# Tuning an antibody Fv against TsaE

The target is the bacterial tRNA threonylcarbamoyladenosine biosynthesis protein TsaE: MTASEVYETASPEATEALGEALSKGFKSGDVIALIGELGAGKTCFVRGAAKGIGAVSRVKSPSFTLVNIYEGGKFALYHLDLYRLSNADEFYNAGLEEYVYARGVCVIEWADKVPALLKDCGVVIRFTHSGEKERVITVERRDE

The starting Fv, numbered sequentially along each chain (H: heavy, L: light; target residues have no prefix), was: VH: QVQLQQSGAELVKPGASVKLSCKASGYTSTDYYFNWVRQRPEQGLEWIGWILLSKGVPQYNEKFKGKATLTTDTSSSTAYMQLSRLTSEDSAVYFCARRDRSDETLYWGQGTLVTVSA VL: DIVMTQSPATLSVTPGDRVSLSCRASQSIGKNLHWYQQKSHESPRLLIKYANELESGIPSRFSGSGSGSDFTLSINSVEPEDVGVYYCQNDDGLRFTFGAGTKLELK

Computed backbone of the complex, before any changes:
């Protein structure tokens, strides 16, 4: 069973605030896909989500510039940005699966670069423009 | 009631390999981790790695990469750890511990004694 | 990499004493700190989860406190059966980290 909720935001700050609010409902083990055009607010949302879980630090993986790790909150938040991947094989060869299946929440921008990965995303959040600064943000939760 | 049943004691020669098992029972979900921990005589606890039962995806402590290999059999709810190229430094009790994907705490098995002796 | 530092290494006590065991993390870990007891020849047993949540079946003389980087396990009135080694443990999502342990022994 799939549940869907729609939100409208009028600014990057509102998108960040939505991320903060929604992240309070995240549970360890959640894998969340963020889908939308470049500049649609995905990174703003992640910044808010990190605040909402109480993260106190952000650490880049020394081996993988695609990965930001938010620590110190109630669980780790792993932010993967797959924009620069050419194909799914690069994802597996880089060993990125460990972040998807580690304890904590994994938030994945451009998850459709790895189609098999979308099957493991229990939450899909879509960002669309509705104006210059306005966004429509659709949250789809999948049954497990 | 969930229980972890570890395989029996092993006596092996230096240079050999050994494969330890840990079977979970009383669980209907496969969405949990097996953790492996080494405790050498009179020493503390050393985390070896974890493996997610449902996906078979492992993570290792760097110290044990090349020494330990973790696998699972999802259908039997069993985790395995193969220890390679054993030396006397590998003589220890090896614990498995269950952790749910949503919980940060460990619930331990009884341990398996491995003795490496010429 | 998170380092967990436990002190003291050994604590000699008399039954009835109130004792405190320290665990310090090298960086903030929120309340993601768990305490285990290991008696001689046994596997570790969970005592306290999330810094201050007493596990079901554990005597109320045990309590935990702290958040961030400094944590304490307290035993209100030590009993002879409390002899053993006490470990703090953190799970950062990718790695587990144990402290070196505090050995509790009778004088």
């Amino acid at each position: 069973m799939t549940a869907s909720e729609v939100y409208e935001t009028a600014s990057p700050e509102a998108t960040e605030a939505l991320g903060e609010a929604l992240s309070k409902g995240f549970k360890s083990g959640d894998v969340i896909a963020l889908i939308g055009e470049l500049g649609a607010g995905k990174t703003c949302f992640v910044r808010g989500a990190a605040k909402g879980i109480g993260a106190v630090s952000r650490v880049k993986s020394p081996s993988f510039t695609l990965v930001n790790i938010y620590e110190g909150g109630k669980f780790a938040l792993y932010h993967l940005d797959l924009y620069r991947l050419s194909n799914a094989d690069e994802f597996y060869n880089a060993g990125l699966e460990e972040y998807v299946y580690a304890r904590g929440v994994c938030v994945i921008e451009w998850a459709d670069k790895v189609p098999a990965l979308l099957k493991d995303c229990g939450v899909v959040i879509r960002f669309t423009h509705s104006g210059e600064k306005e966004r429509v943000i659709t949250v789809e939760r999948r049954d497990e | 009631q969930v229980q972890l049943q570890q395989s029996g004691a092993e006596l092996v020669k230096p240079g050999a390999s050994v494969k330890l098992s840990c079977k979970a029972s009383g669980y209907t979900s496969t969405d949990y981790y097996f953790n492996w921990v080494r405790q050498r005589p009179e020493q503390g606890l050393e985390w070896i790695g974890w493996i997610l039962l449902s996906k078979g995806v492992p993570q290792y402590n760097e110290k044990f990469k090349g020494k330990a290999t973790l696998t699972t059999d999802t259908s039997s709810s069993t985790a395995y750890m193969q220890l390679s190229r054993l030396t006397s430094e590998d003589s220890a009790v090896y614990f498995c511990a269950r952790r749910d994907r949503s919980d940060e705490t460990l619930y331990w098995g009884q341990g398996t004694l491995v003795t490496v002796s010429a | 990499d998170i380092v967990m530092t436990q002190s003291p290494a050994t604590l000699s006590v008399t039954p009835g004493d109130r004792v405190s065991l320290s665990c310090r993390a090298s960086q903030s870990i929120g309340k993601n700190l768990h305490w285990y007891q290991q008696k001689s020849h046994e596997s570790p047993r969970l005592l306290i989860k999330y810094a201050n949540e007493l596990e079901s079946g554990i005597p109320s003389r045990f309590s935990g406190s702290g958040s961030g980087s400094d944590f304490t396990l307290s035993i209100n009135s030590v009993e002879p059966e409390d002899v053993g080694v006490y470990y703090c443990q953190n799970d950062d999502g990718l790695r587990f980290t144990f402290g070196a342990g505090t050995k509790l022994e009778l004088k």

All structures and binding effects here are computed predictions that would need testing in the lab.

## CDR-H1 and CDR-L1

The first step, H:Y33→R, was predicted to impair binding severely. The tyrosine had rested against R103 and hydrogen-bonded to the backbone of Y101 and R103. With arginine, the Fv could not be placed reliably on the target. Replacing a ring with a positive charge beside R103 probably cost packing and added repulsion, and the starting design remained the parent.

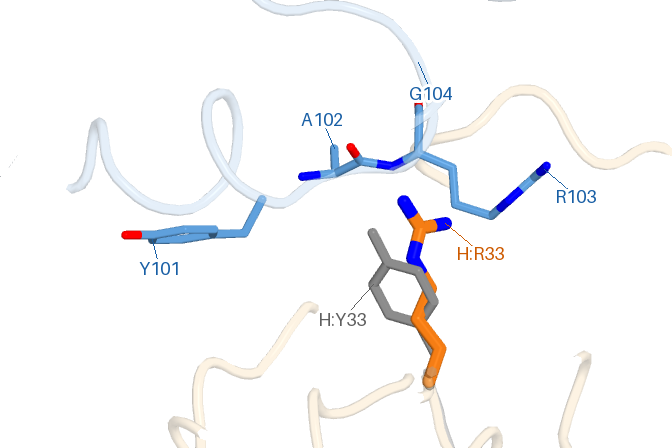
H:Y33→R overlaid on the parent's pose near Y101 and R103, with the old side chain gray, the new one orange and target residues blue. Only one of the repeated predictions is pictured each time, with dashes for its possible hydrogen bonds; the text follows the consensus of the predictions, so the two can differ.

With L:G30→Y, predicted binding was stronger. Glycine in this CDR-L1 position had only grazed G72, whereas tyrosine lay against G73 and K74, and nearby L:N32 gained a hydrogen bond to the K74 backbone. A glycine-rich target loop leaves its backbone exposed, which likely gave the ring a surface to cover. This variant became the parent.

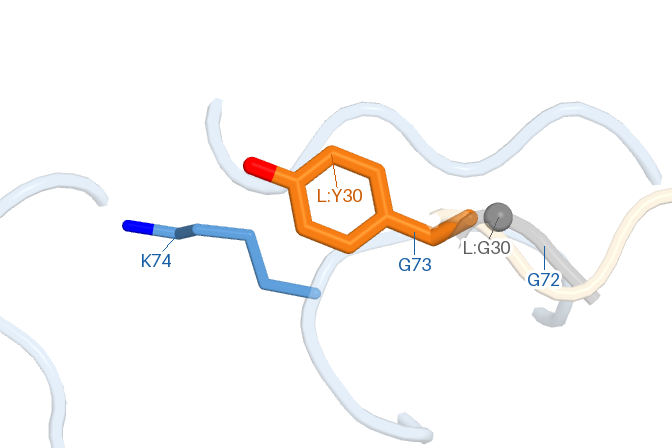
L:G30→Y beside G72, G73 and K74.

## CDR-L3 and the surroundings of R103

Combining H:L52→H, L:D91→L and L:D92→L made predicted binding much weaker. In the parent, H:L52 had packed against Y101, L:D91 had formed a salt bridge with R103, and the backbone of L:D92 had hydrogen-bonded to Y78. The variant had no dependable pose and was dropped. Losing the salt bridge was a plausible cause, but the three substitutions could not be separated.

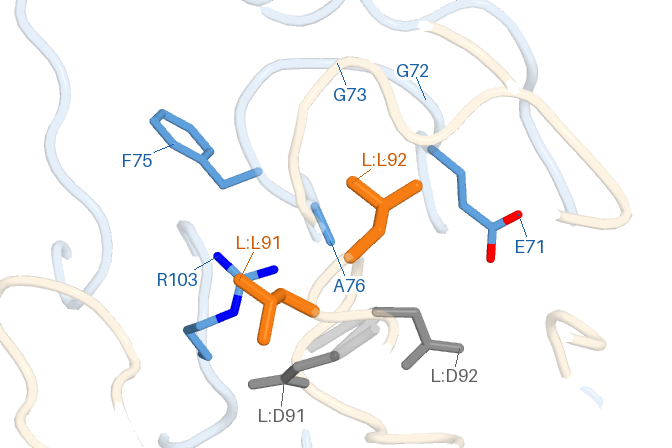
L:D91→L and L:D92→L overlaid on the parent's pose near E71, G72 and R103.

The next step paired L:D91→L and L:D92→L with H:Y33→L, and was predicted to impair binding heavily. Besides removing both aspartates, it took away the tyrosine that packed on Y101 and bonded to its backbone. Again no trustworthy pose emerged, so the parent stayed. The shared leucine pair was a suspect, though neither step had tested it alone.

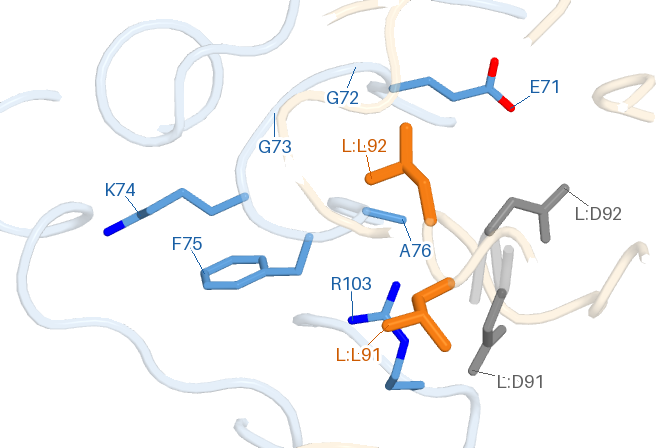
L:D91→L and L:D92→L superimposed on the parent's pose, with E71, K74 and R103 among the target residues.

H:F34→M, H:R99→Q and L:D91→L together were predicted to improve binding. Position H:34 made no lasting target contact with either side chain. H:R99 had held a positive charge close to R103, while glutamine only brushed that residue. L:L91 gave up the aspartate's salt bridge but kept its backbone hydrogen bond to R103. Elsewhere, H:E104 gained a hydrogen bond to S28, and L:G93 lost one to R103.

One reading is that L:D91 had been offsetting H:R99, so removing both charges worked where removing the acid and leaving the base had not. No substitution was isolated, and all three were carried forward.

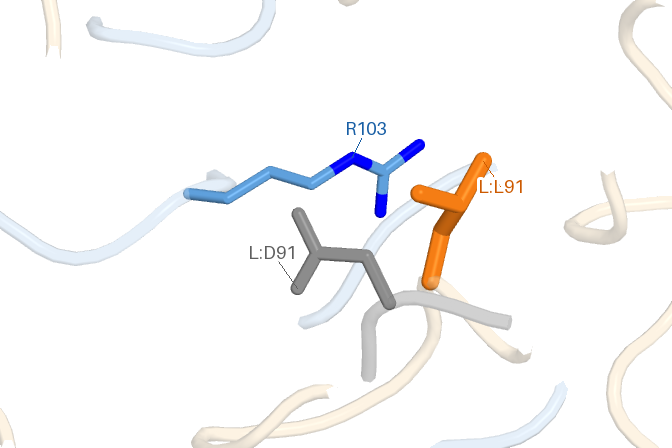
L:D91→L next to R103.

On this parent, L:D92→L alone gave stronger predicted binding and was kept. Aspartate had packed against E71 and hydrogen-bonded to the G72 backbone. Leucine retained only the packing, but it removed an acid from beside an acid, which probably helped.

The pose also shifted. H:Y33 reached G29, H:W50 met R103 and H:R101 met K27, while H:L52 left Y101 and H:K55 lost its salt bridge to D120. The leucine pair from the two rejected steps was now in the parent, so its effect evidently depended on the surrounding residues.

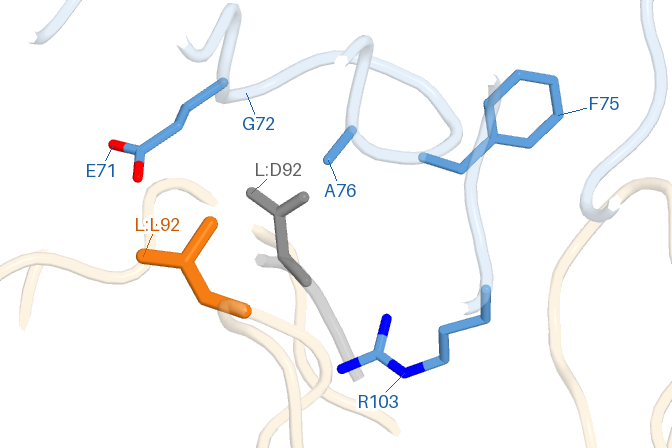
L:D92→L beside E71 and G72.

## Where the heavy and light loops meet

Predicted binding became far weaker with H:Y33→R, H:E104→D and L:F96→N. All three original residues had touched R103. H:Y33 had also covered G29 and A102, and H:E104 had supplied a salt bridge to R103 and a hydrogen bond to S28. The variant found no reliable placement and was discarded. Arginine at H:33 had already been damaging alone, making it the leading suspect, although the shorter reach of aspartate may have contributed.

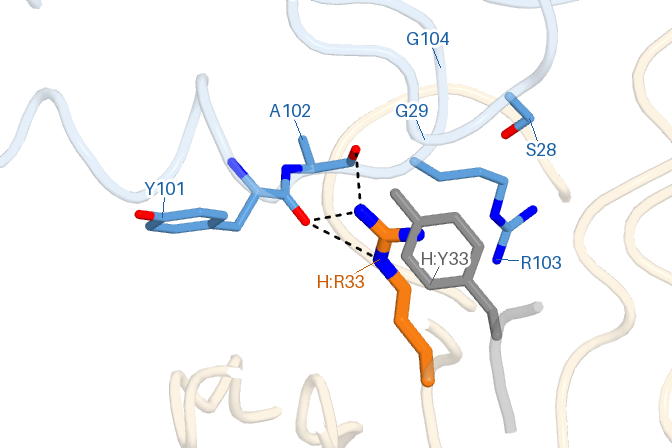
H:Y33→R near G29, A102 and R103.

A step combining H:Y33→F, H:L52→H and L:F96→S was predicted to improve binding. Phenylalanine lacked the tyrosine's hydrogen bonds to the A102 and R103 backbone, but kept the packing on G29, A102 and R103 and extended it to Y101. Position H:52 had no stable contact before or after, and serine at L:96 largely withdrew from R103. H:E104 gained a hydrogen bond to the G104 backbone.

The ring at H:33 thus seemed to matter more than its hydroxyl, though the gain could not be assigned to one substitution. This variant became the parent.

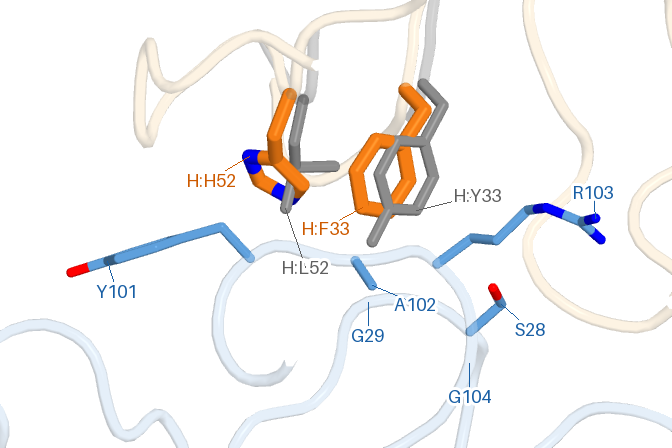
H:Y33→F and H:L52→H, with G29, Y101, A102 and R103.

H:E104→V, L:Y30→F and L:L92→N led to much weaker predicted binding. The glutamate had paired with R103, hydrogen-bonded to S28 and G104, and packed on F75. Valine, short and nonpolar, scarcely reached R103. In a shifted pose, L:F30 lay on G73 and K74, whereas tyrosine had by then been covering V56, S57, E71 and G72 and hydrogen-bonding to E71. L:N92 traded packing on E71 for a backbone hydrogen bond with A76.

Losing the glutamate's polar network was the likeliest cause, but it was not tested separately. The parent was retained.

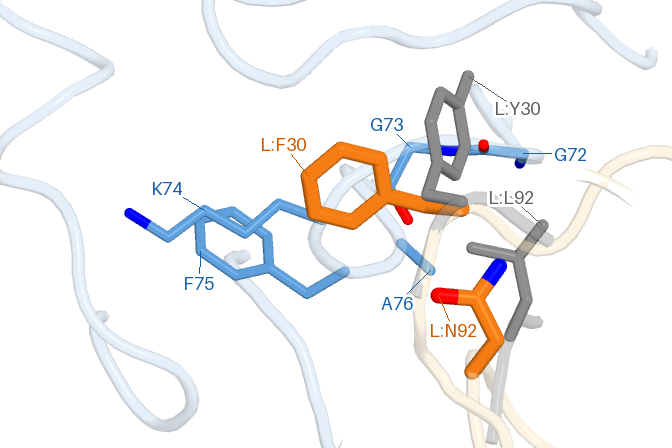
L:Y30→F and L:L92→N near G73, K74 and A76, with the parent overlaid on the variant's pose.

## CDR-H2 and the CDR3 loops

H:V57→Y left predicted binding essentially unchanged. Valine had touched Y101, and tyrosine added contacts with E97 and E98. Covering these acidic side chains apparently brought no net benefit, perhaps because they are well solvated by water. Valine stayed.

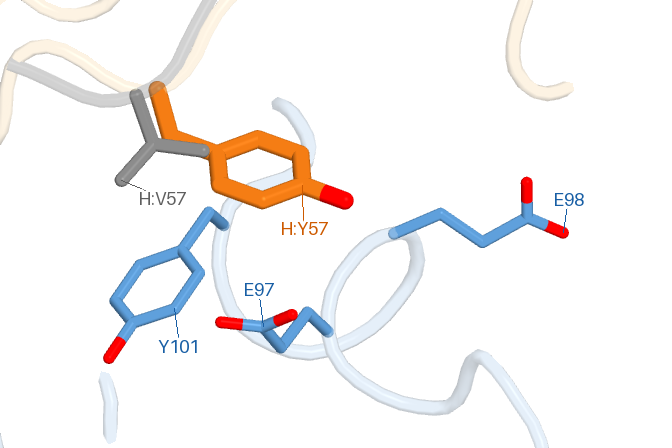
H:V57→Y beside E97, E98 and Y101.

L:N90→R was predicted to impair binding drastically. The asparagine had made only glancing contact with R103, yet with arginine the complex had no credible pose. A long, positive side chain here may have repelled R103 or distorted CDR-L3, so even a marginal contact position could be sensitive. The substitution was rejected.

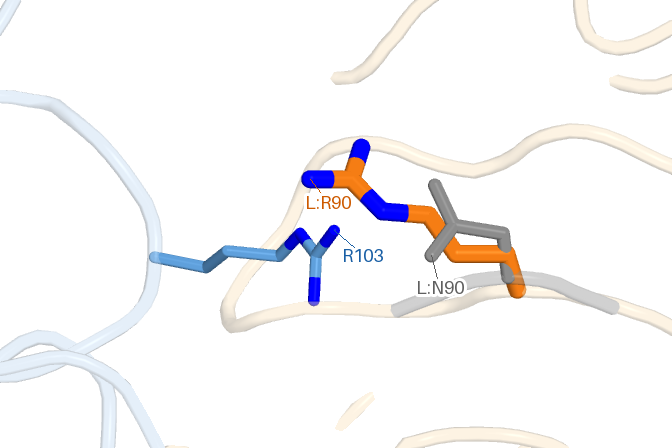
L:N90→R overlaid on the parent's pose near R103.

With H:R101→L, H:S102→I and L:L94→F, predicted binding was far weaker. Leucine at H:101 still packed on K27 and kept the backbone-to-backbone hydrogen bond with S28, but lost the arginine's salt bridge to D30 and its other bond to the S28 backbone. H:I102 packed on K27, which serine had only skimmed. L:F94 added A102 to the leucine's contacts with Y78, E98 and Y99, while H:F33 lost touch with A102.

The extra hydrophobic contact probably could not replace the arginine's polar interactions, although crowding by the larger side chains was also possible. None of these was kept.

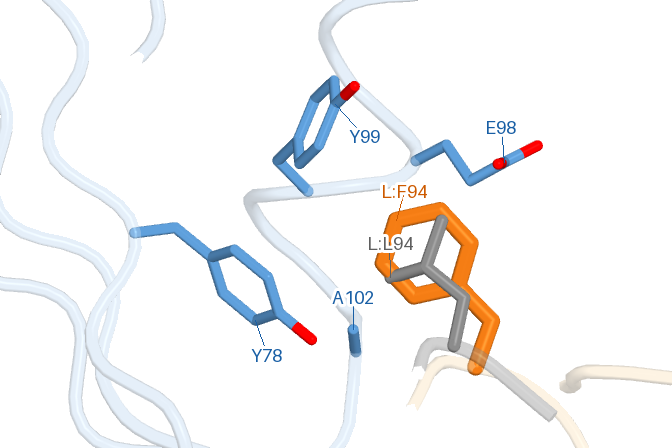
L:L94→F among Y78, E98, Y99 and A102.

## CDR-L1 and the E71–K74 loop

H:V57→F, L:Y30→P and L:R95→K produced no clear change in predicted binding. Like tyrosine before it, H:F57 reached E97 and E98 as well as Y101. Proline at L:30 held on to V56 and G72 but lost S57 and E71. The backbone of L:K95 hydrogen-bonded to R103, which the arginine had barely approached, and L:N32 gained packing on G72. Gains and losses may have cancelled, and a ring as large as tyrosine was not essential at L:30 in this combination. The parent stood.

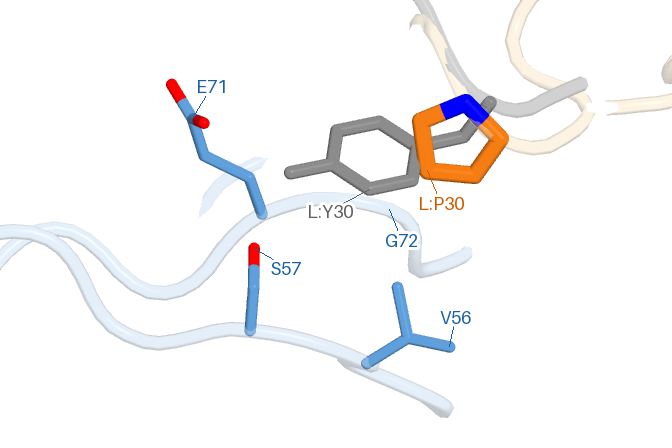
L:Y30→P near V56, S57, E71 and G72.

H:S102→W, L:Y30→V and L:N32→G were predicted to impair binding sharply. Tryptophan packed on K27, where serine had hardly made contact. L:V30 kept only V56 and G72, and glycine at L:32 lost the asparagine's hydrogen bond to the G73 backbone. Since proline had made the same reduced contacts without an overall penalty, the missing L:N32 bond or the bulk at H:102 seemed the likelier explanation. The variant was set aside.

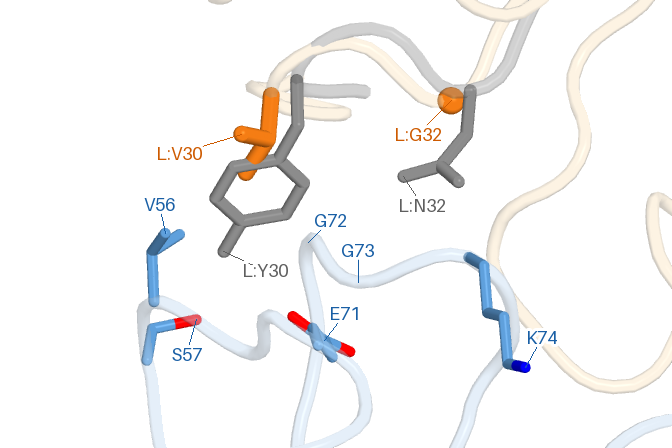
L:Y30→V and L:N32→G beside V56, E71, G72 and G73.

## The overall interface

The best design was the one produced by the H:Y33→F, H:L52→H and L:F96→S step. It also carried H:F34→M, H:R99→Q, L:G30→Y, L:D91→L and L:D92→L. Its modelled interface was well defined, and its predicted binding was much stronger than that of the starting Fv.

Its sequence was: VH: QVQLQQSGAELVKPGASVKLSCKASGYTSTDYFMNWVRQRPEQGLEWIGWIHLSKGVPQYNEKFKGKATLTTDTSSSTAYMQLSRLTSEDSAVYFCARQDRSDETLYWGQGTLVTVSA VL: DIVMTQSPATLSVTPGDRVSLSCRASQSIYKNLHWYQQKSHESPRLLIKYANELESGIPSRFSGSGSGSDFTLSINSVEPEDVGVYYCQNLLGLRSTFGAGTKLELK

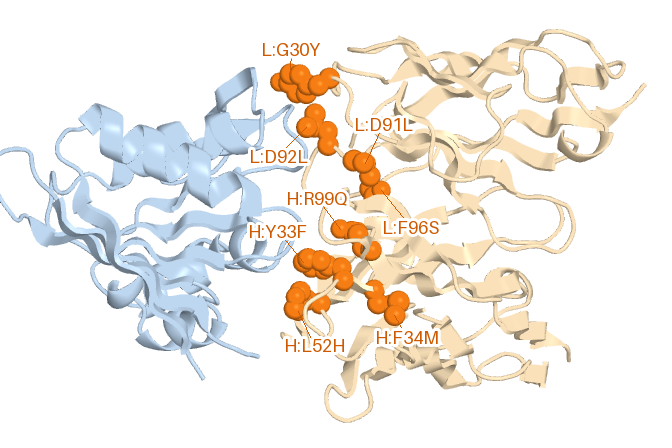
The final complex, with the target pale blue, the binder pale orange and side chains that differ from the start as orange spheres.

The predictions favored an interface centered on R103, with an aromatic ring at H:33 covering G29 and Y101–R103, H:W50 alongside, glutamate at H:104 supplying the countercharge, and the CDR-L3 backbone providing hydrogen bonds. On one flank, they favored keeping arginine at H:101 for S28 and D30. On the other, they favored tyrosine at L:30 against the E71 loop, asparagine at L:32 for that loop's backbone, and leucine over aspartate at L:92 once H:99 and L:91 were neutral. L:L94 covered the Y78 and Y99 patch.

The clearest thing to avoid was a new arginine near R103, at H:33 or L:90. Hydrophobic replacements at H:101 or H:104, bulk at H:102, and removing L:D91 while H:R99 remained all accompanied much weaker predicted binding, though only in combinations. Larger rings at H:57 added contact without a predicted gain.